Supplementary Note: Substitutions in a minibinder directed at a hemerythrin HHE domain protein

The target was the hemerythrin HHE cation binding domain-containing protein from Thalassobaculum, of which the sequence shown may be a single domain.

Target sequence: MMPCVLLLFETQHSRLLESAQTLAVTAATDRSEWPDRLHRFRRALVHHDRMEREVLGELGVRAAPDELSASFDLVMAAEGGPTAGRVAKAARKVARIIEDHALAQETGVFPALSERHPLRLRHQLGGRYFLSGENRWDAADAPPAAA

Starting binder sequence: DEERLERLLFKGLLYIQNGMSNAPSILKKEATPEEIEQLKKMADQNPDELAKLFSPEVIKKFKEVLKQ

Modelled complex:
Amino acid sequence: MMPCVLLLFETQHSRLLESAQTLAVTAATDRSEWPDRLHRFRRALVHHDRMEREVLGELGVRAAPDELSASFDLVMAAEGGPTAGRVAKAARKVARIIEDHALAQETGVFPALSERHPLRLRHQLGGRYFLSGENRWDAADAPPAAA
Amino acid sequence: DEERLERLLFKGLLYIQNGMSNAPSILKKEATPEEIEQLKKMADQNPDELAKLFSPEVIKKFKEVLKQ
């Protein structure tokens, strides 16, 4: 019993959206943790983009998926640098980009992949990214080891 | 639908494992009361399988969320 890999992507999308929204709020109120949240958020975007490129390629999707990290970097550059207010605005913009990306994949790409690939294969791929290690689907934004 | 129930099961467990604050509301929104009861049974009937994937704390929290 292993999660389907497509469910891991859907969970990543939800986590990224929540992270973008939290970053927007913490930056908008100039909370001291906003620079750390920014760093972790970007790492999570990079990890998501890498995992999607690997898995979708293995499942026969020839078109490269849009990279959320590249979109965030463009939005940040357009805001003119990493001040709290500019980060808050950039986080709100990228949250909408994440929503659009998730909607397009979850209503189109992923259902089509589910029809083309048997559940057993999707579970095997899910296991690759669900078990412990560097490839774990949540590795980049896992909470720090707390007491 | 067995695939749907597995999906709901893992979605709940993954959201709780990752500390997502909306885990209870998502399950209540997406699952019918009948499906909630079926998820309780799945969790009770598959303790060894779930223990391979999730910590006891996550599994306990999941069962608590289903009882709400």
């Amino acid at each position: 019993m292993m999660p389907c890999v497509l469910l891991l992507f859907e969970t990543q999308h939800s986590r990224l959206l929540e992270s973008a929204q939290t970053l927007a709020v913490t930056a908008a109120t100039d909370r001291s943790e906003w620079p750390d949240r920014l760093h972790r958020f970007r790492r999570a975007l990079v990890h998501h983009d890498r995992m999607e490129r690997e898995v979708l390629g293995e499942l026969g999707v020839r078109a490269a998926p849009d990279e959320l990290s590249a979109s965030f970097d463009l939005v940040m550059a357009a805001e003119g640098g990493p001040t709290a207010g500019r980060v808050a605005k950039a986080a709100r913009k990228v949250a909408r980009i994440i929503e659009d990306h998730a909607l397009a994949q979850e209503t189109g790409v992923f259902p089509a992949l589910s029809e083309r690939h048997p559940l057993r294969l999707r579970h095997q791929l899910g296991g690759r990214y669900f078990l412990s290690g560097e490839n774990r689907w949540d590795a980049a934004d896992a909470p720090p080891a707390a007491a | 639908d067995e695939e749907r129930l597995e999906r709901l099961l893992f979605k709940g467990l993954l959201y709780i494992q990752n500390g997502m604050s909306n885990a209870p509301s998502i399950l209540k929104k997406e699952a019918t009361p009948e499906e909630i009861e079926q998820l309780k049974k799945m969790a009770d009937q598959n303790p060894d399988e779930l223990a391979k994937l999730f910590s006891p704390e996550v599994i306990k929290k999941f069962k608590e969320v289903l009882k709400q």

All structures and binding effects below were computed; none was measured.

1. Trial 1 introduced R7Y in the first helix of the binder. In the starting design, which was the first working design, binder Arg7 formed a salt bridge with target Glu10. R7Y on the target: a probable wash, by prediction. The working design was kept. The modeled Tyr7 hydrogen-bonded to target Glu10 and lay against target Leu7. A polar contact plus some nonpolar contact may have made up for the lost charge pairing.

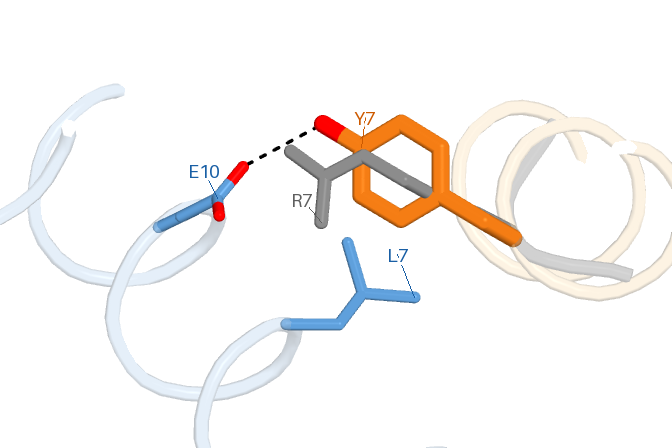
Close-up of R7Y with target residues Leu7 and Glu10; the old side chain is gray, the new one orange and the target's residues blue. Dashes in these pictures mark polar contacts in a single prediction; the text counts only contacts that most of the models share.

2. Trial 2 made the substitution L14P, also in the first helix. Binder Leu14 sat among target Leu7, Leu8, Phe130 and Trp137, a largely nonpolar group. Predicted binding verdict, L14P in the binder: worsened. The substitution was not carried forward. The model gave no reliable placement for the variant, so its contacts could not be read. Proline is poorly tolerated inside helices, and a disturbed first helix is a likely cause.

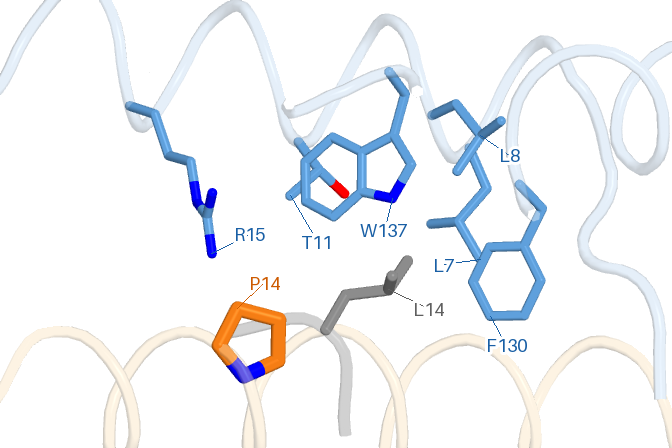
Close-up of L14P with target residues Leu7, Leu8, Thr11, Arg15, Phe130 and Trp137.

3. Trial 3 tested E3Y, near the start of the first helix. Binder Glu3 rested against target Leu119 and formed a salt bridge with target Arg122. Predicted binding strength for the E3Y variant seemed level with that of the working design, which stayed as it was. Tyr3 kept the contact with target Leu119 but not the salt bridge. The ionic pair therefore appeared dispensable here, perhaps because the aromatic side chain still offered nonpolar contact.

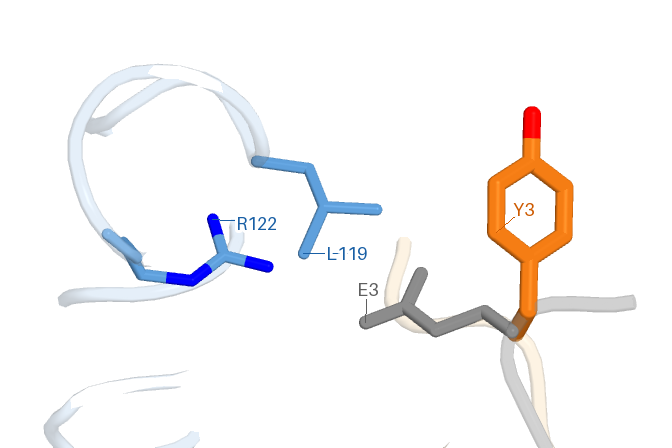
Close-up of E3Y with target residues Leu119 and Arg122.

4. Trial 4 placed a lysine at the same position, E3K, again replacing the glutamate that met target Leu119 and Arg122. What was modeled in this case was a reversal of charge, and it appeared to impair binding to the target. The working design was retained. No dependable arrangement of the complex emerged, so there were no contacts to compare. Repulsion between Lys3 and target Arg122, both positively charged, is a plausible reason.

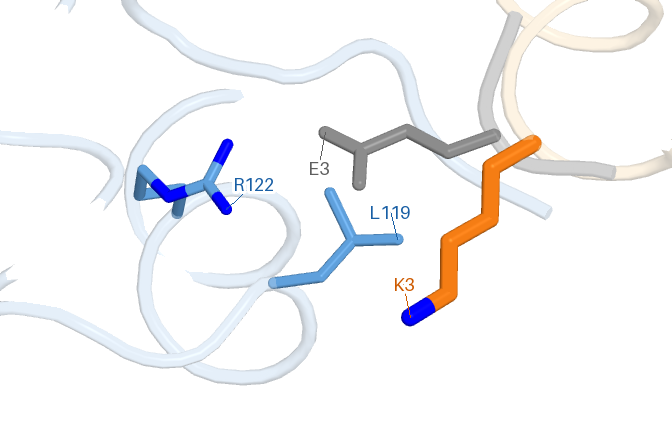
Close-up of E3K with target residues Leu119 and Arg122.

5. Trial 5 returned to the middle of the first helix with L14Y. The leucine being replaced was the one in contact with target Leu7, Leu8, Phe130 and Trp137. L14Y on the target: a probable impairment, by prediction. Leu14 was kept in the working design. The variant's position on the target was again too uncertain for its contacts to be described. Tyrosine is larger than leucine and carries a polar hydroxyl, either of which may have suited these nonpolar surroundings poorly.

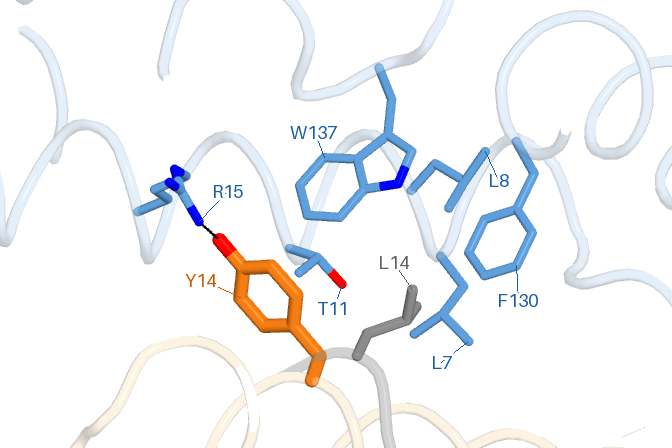
Close-up of L14Y with target residues Leu7, Leu8, Thr11, Arg15, Phe130 and Trp137.

6. Trial 6 made N46Q in a binder loop. Asn46 lay at the margin of the interface, with only slight contact to target Met1. Predicted binding verdict, N46Q in the binder: steady. The working design did not change. Gln46 held no lasting contact with the target, and the hydrogen bond between binder Asn18 and target Arg15 was also absent from the model. Since Asn46 had contributed little contact, its replacement probably had little to disturb.

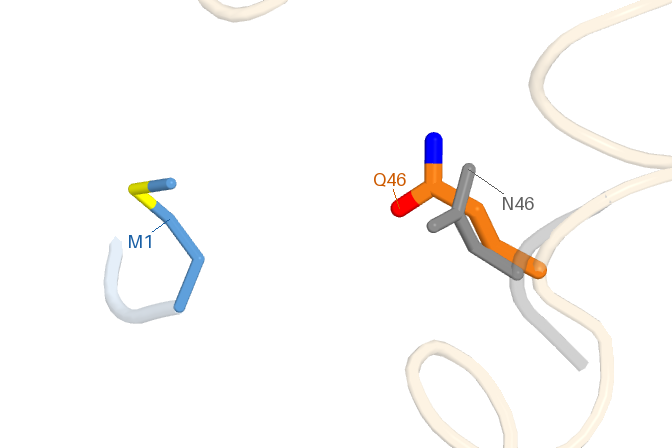
Close-up of N46Q with target residue Met1.

7. Trial 7 tested E3D, which shortened the side chain facing target Leu119 and Arg122 while keeping its negative charge. Predicted binding strength for the E3D variant seemed level with that of the working design, and Glu3 was retained. Asp3 made only marginal contact with target Leu119. Its neighbors appeared to compensate: binder Asp1 formed a salt bridge with target Arg122, and binder Glu2 rested against target Leu119.

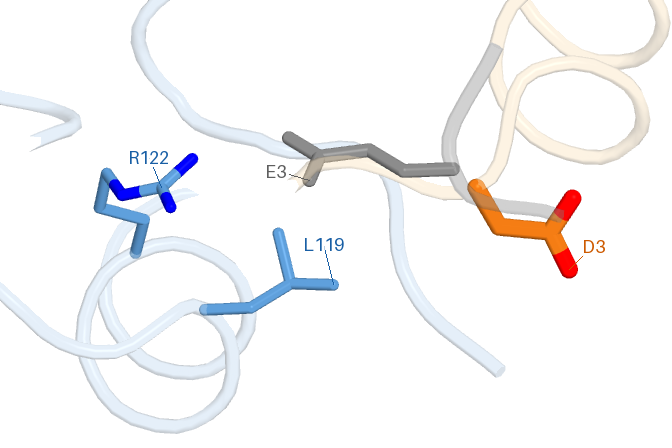
Close-up of E3D with target residues Leu119 and Arg122.

8. Trial 8 made M20L in the loop following the first helix. Binder Met20 lay against target Ser14 and Arg15. What was modeled in this case was the exchange of one nonpolar side chain for another, and it appeared to enhance binding to the target by a large margin. M20L was carried forward into the working design. Leu20 touched the same two target residues, so the listed contacts do not explain the size of the predicted gain.

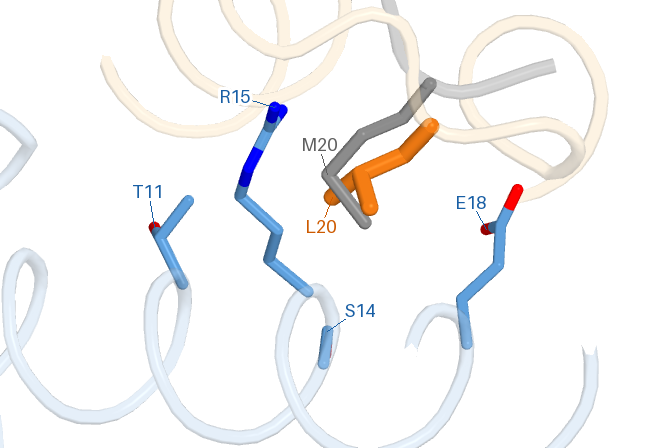
Close-up of M20L with target residues Thr11, Ser14, Arg15 and Glu18.

9. Trial 9 added N18M to the design carrying Leu20. Binder Asn18, in the first helix, hydrogen-bonded to target Arg15 and also lay against that residue and target Trp137. N18M on the target: a probable improvement, by prediction. The substitution joined the working design. Met18 gave up the hydrogen bond but stayed against target Arg15 and Trp137 and reached Asp138 and Asp141 as well. Its longer, nonpolar side chain probably gained more from this wider contact than the hydrogen bond had supplied.

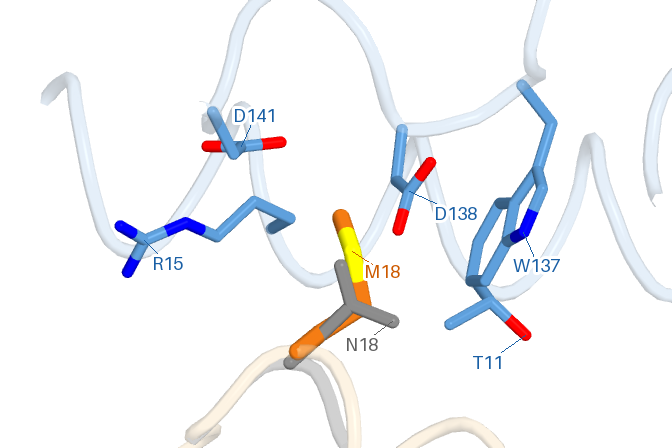
Close-up of N18M with target residues Thr11, Arg15, Trp137, Asp138 and Asp141.

10. Trial 10 tested L20A. In the working design, binder Leu20 now contacted target Ser14, Arg15 and Glu18. Predicted binding verdict, L20A in the binder: worsened, and severely. Leu20 was kept. Ala20 had no lasting contact with the target, which suggests that its short side chain could not replace the nonpolar surface lost with leucine.

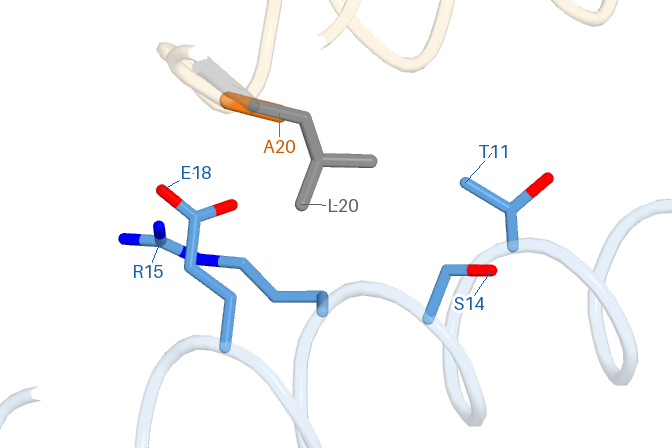
Close-up of L20A with target residues Thr11, Ser14, Arg15 and Glu18.

11. Trial 11 made R7K in the first helix. Binder Arg7 now rested against target Leu7 in addition to its salt bridge with target Glu10. Predicted binding strength for the R7K variant seemed level with that of the working design, which was left unaltered. Lys7 reproduced both contacts. This is consistent with the two side chains being long and positively charged, and so able to serve the same role beside a glutamate.

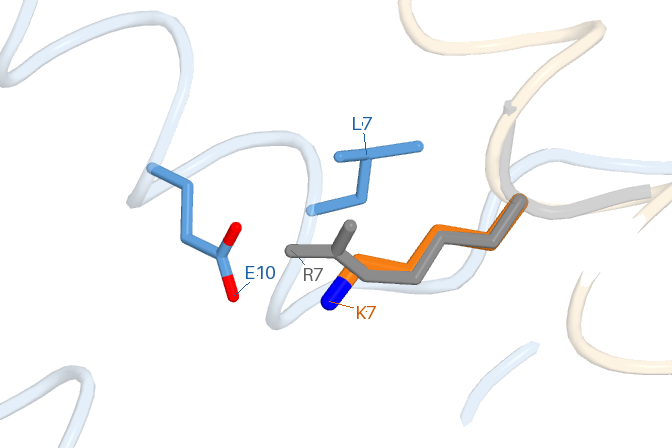
Close-up of R7K with target residues Leu7 and Glu10.

12. Trial 12 tested L20G, removing the side chain that touched target Ser14, Arg15 and Glu18. What was modeled in this case was a loop without leucine at position 20, and it appeared to impair binding to the target greatly. The working design again kept Leu20. Gly20 made only faint contact with target Arg15 and Glu18, and binder Tyr15 lost its hydrogen bond to target Ser14. Binder Leu14 and Met18 each gained contact with target Thr11, but this evidently did not compensate. Loss of nonpolar surface is again the likely reason.

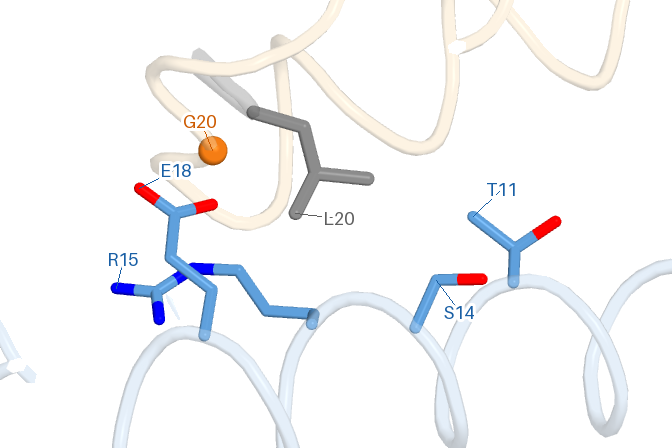
Close-up of L20G with target residues Thr11, Ser14, Arg15 and Glu18.

13. Trial 13 made E49Y in the fourth helix of the binder. Glu49 had only slight contact with target Met1. E49Y on the target: a probable impairment, and a large one, by prediction. The substitution was set aside. Tyr49 lay against target Met1, Met2, Pro3 and Phe130, but the binder as a whole adopted a different placement on the target. The new aromatic contacts may have come at the expense of the original arrangement, although the contacts given do not settle the matter.

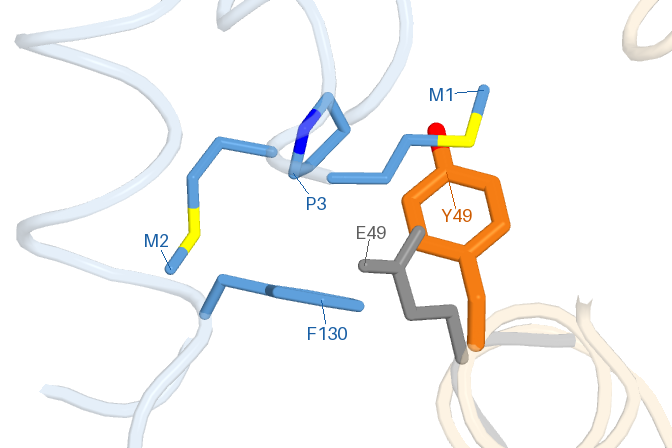
Close-up of E49Y with target residues Met1, Met2, Pro3 and Phe130, the old binder being laid onto the new pose.

14. Trial 14 repeated R7Y, now in the design carrying Met18 and Leu20. Binder Arg7 contacted target Leu7 and formed a salt bridge with target Glu10. Predicted binding verdict, R7Y in the binder: steady. Arg7 remained in the working design. Tyr7 kept the contact with target Leu7 and replaced the salt bridge with a hydrogen bond to Glu10, an exchange that again seemed roughly even.

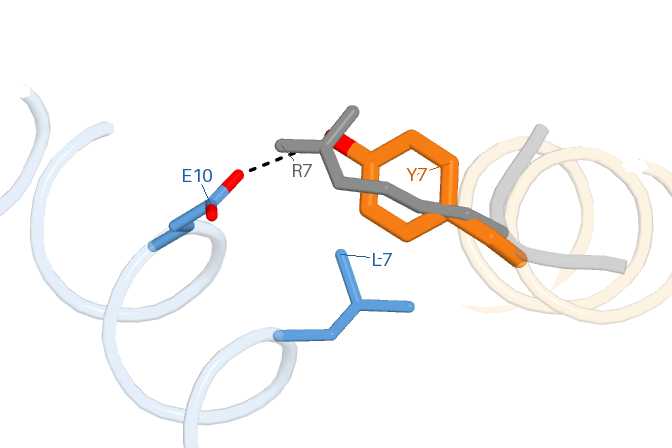
Close-up of R7Y with target residues Leu7 and Glu10.

15. Trial 15 tested M18H. Binder Met18 lay against target Arg15, Trp137, Asp138 and Asp141. Predicted binding strength for the M18H variant seemed lower than for the working design, and Met18 was retained. His18 hydrogen-bonded to target Asp138 and still touched Trp137, but it no longer met Arg15 or Asp141. Elsewhere, binder Glu6 gained a hydrogen bond to target His123, while binder Leu14 lost its contact with target Leu8. The polar gains probably did not repay the lost nonpolar contact.

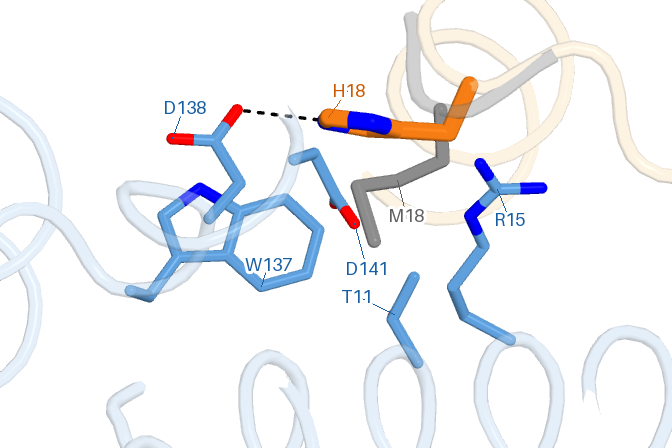
Close-up of M18H with target residues Thr11, Arg15, Trp137, Asp138 and Asp141.

16. Trial 16 made E6H in the first helix. Binder Glu6 made only slight contact with target Met1 and His123. What was modeled in this case was an aromatic, polar side chain in place of an acidic one, and it appeared to enhance binding to the target. E6H was carried forward. The His6 side chain hydrogen-bonded to the backbone of target Met2 and rested against target His123. Its ability to combine polar and aromatic contact may account for the gain.

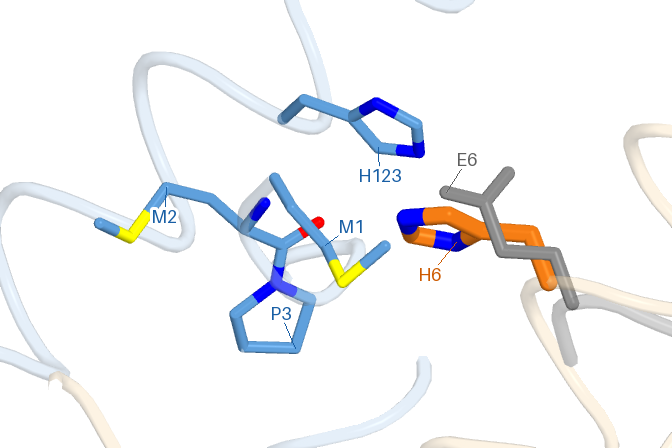
Close-up of E6H with target residues Met1, Met2, Pro3 and His123.

17. Trial 17 tested L53V in the fourth helix. Binder Leu53 lay against target Met2 and Phe130. L53V on the target: a probable impairment, by prediction. Leu53 stayed in the working design. Val53 still touched both residues, while binder Asn46 lost its contact with target Met1 and binder Gln17 gained a hydrogen bond to target Asp138. Valine's smaller side chain may have filled the space less well, though the contacts alone do not prove it.

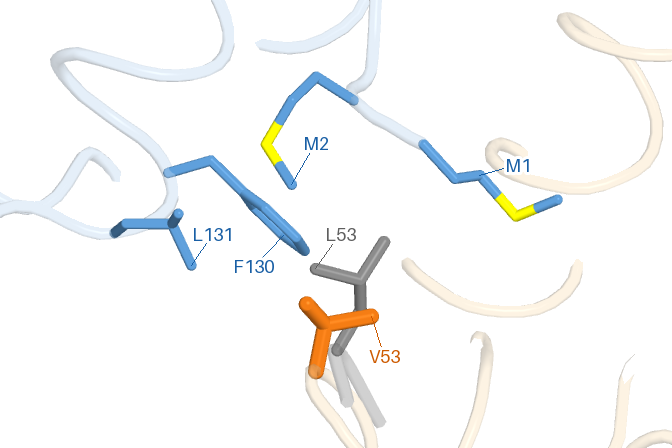
Close-up of L53V with target residues Met1, Met2, Phe130 and Leu131.

18. Trial 18 made H6F, replacing the histidine that met the backbone of target Met2 and the side chain of target His123. Predicted binding verdict, H6F in the binder: worsened. His6 was kept. Phe6 lay against target Met1 instead. Contacts from binder Arg7 to target Leu7, and from binder Leu9 and Asn46 to target Met1, disappeared; binder Gln17 gained a hydrogen bond to target Asp138, and Met18 gained contact with Thr11. Phenylalanine is aromatic but cannot form the side-chain hydrogen bond, which probably contributed to the loss.

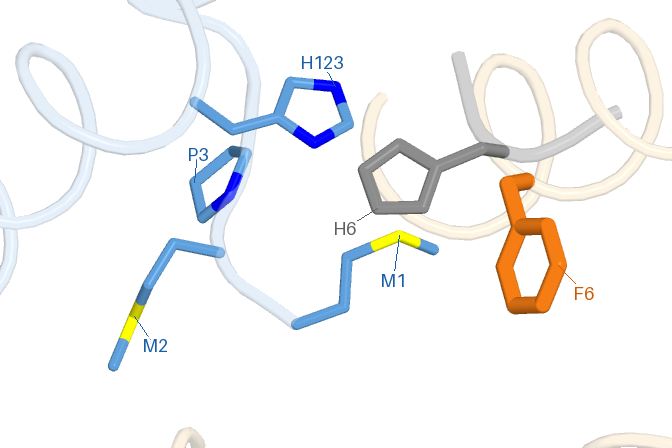
Close-up of H6F with target residues Met1, Met2, Pro3 and His123.

19. Trial 19 tested R7Y once more, now alongside His6, Met18 and Leu20. Binder Arg7 again touched target Leu7 and formed a salt bridge with target Glu10. Predicted binding strength for the R7Y variant seemed level with that of the working design, which kept Arg7. Tyr7 held the contact with Leu7 and hydrogen-bonded to Glu10, so the two side chains again appeared interchangeable.

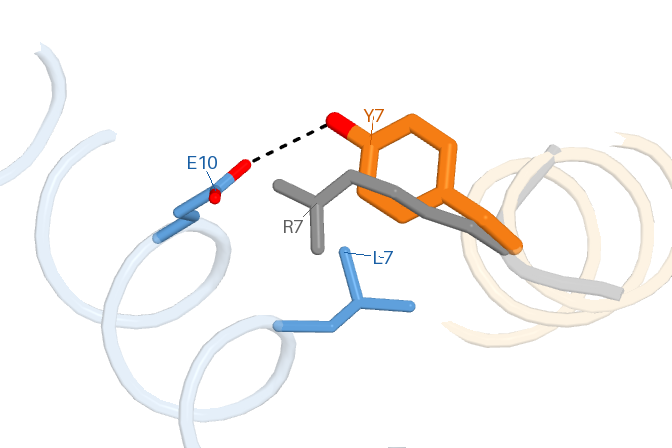
Close-up of R7Y with target residues Leu7 and Glu10.

The best design overall was the one from trial 16, combining M20L, N18M and E6H. It was predicted to bind far better than the starting design.

Final binder sequence: DEERLHRLLFKGLLYIQMGLSNAPSILKKEATPEEIEQLKKMADQNPDELAKLFSPEVIKKFKEVLKQ

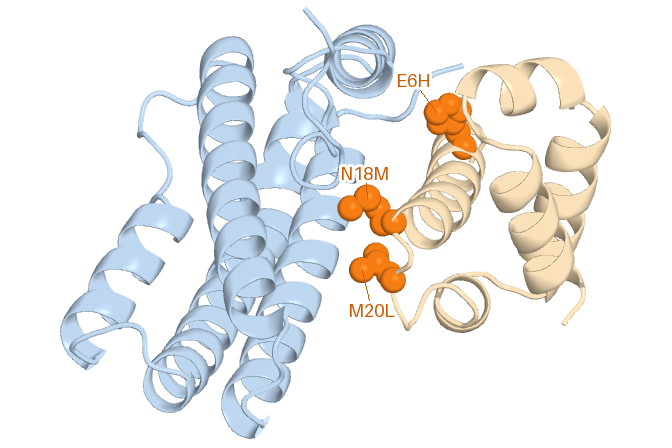
The whole final complex, with the target in pale blue, the binder in pale orange and the side chains that differ from the start as orange spheres.

What the target favors in a binder

The predictions favor a largely nonpolar interface with polar contacts around it. Binder position 20 mattered most: leucine beside target Ser14, Arg15 and Glu18 was preferred to methionine, and alanine or glycine was strongly disfavored. At position 18, a long nonpolar methionine near target Trp137 was favored over asparagine or histidine, even though both of those could form hydrogen bonds.

Leucine was also favored at position 14, among target Leu7, Leu8, Phe130 and Trp137, where proline and tyrosine both fared worse. At position 53, leucine was preferred to the smaller valine, although other contacts shifted in that trial as well. Position 6 favored histidine, which could both hydrogen-bond and make aromatic contact; glutamate and phenylalanine each ranked lower.

Some positions were forgiving. Arginine, lysine and tyrosine performed alike at position 7, each making a polar contact with target Glu10. Position 3 accepted glutamate, aspartate or tyrosine, but lysine beside target Arg122 was disfavored. Glutamine in place of Asn46 made little difference in the starting design.

The predictions advise against placing tyrosine at position 49, where added contacts accompanied a changed placement and much weaker predicted binding. More contact was therefore not a reliable sign of a better design. Binder Phe10, Lys11, Tyr15, Ser21 and Phe54 also met the target in the final model, but no substitution tested them, so their importance remains open.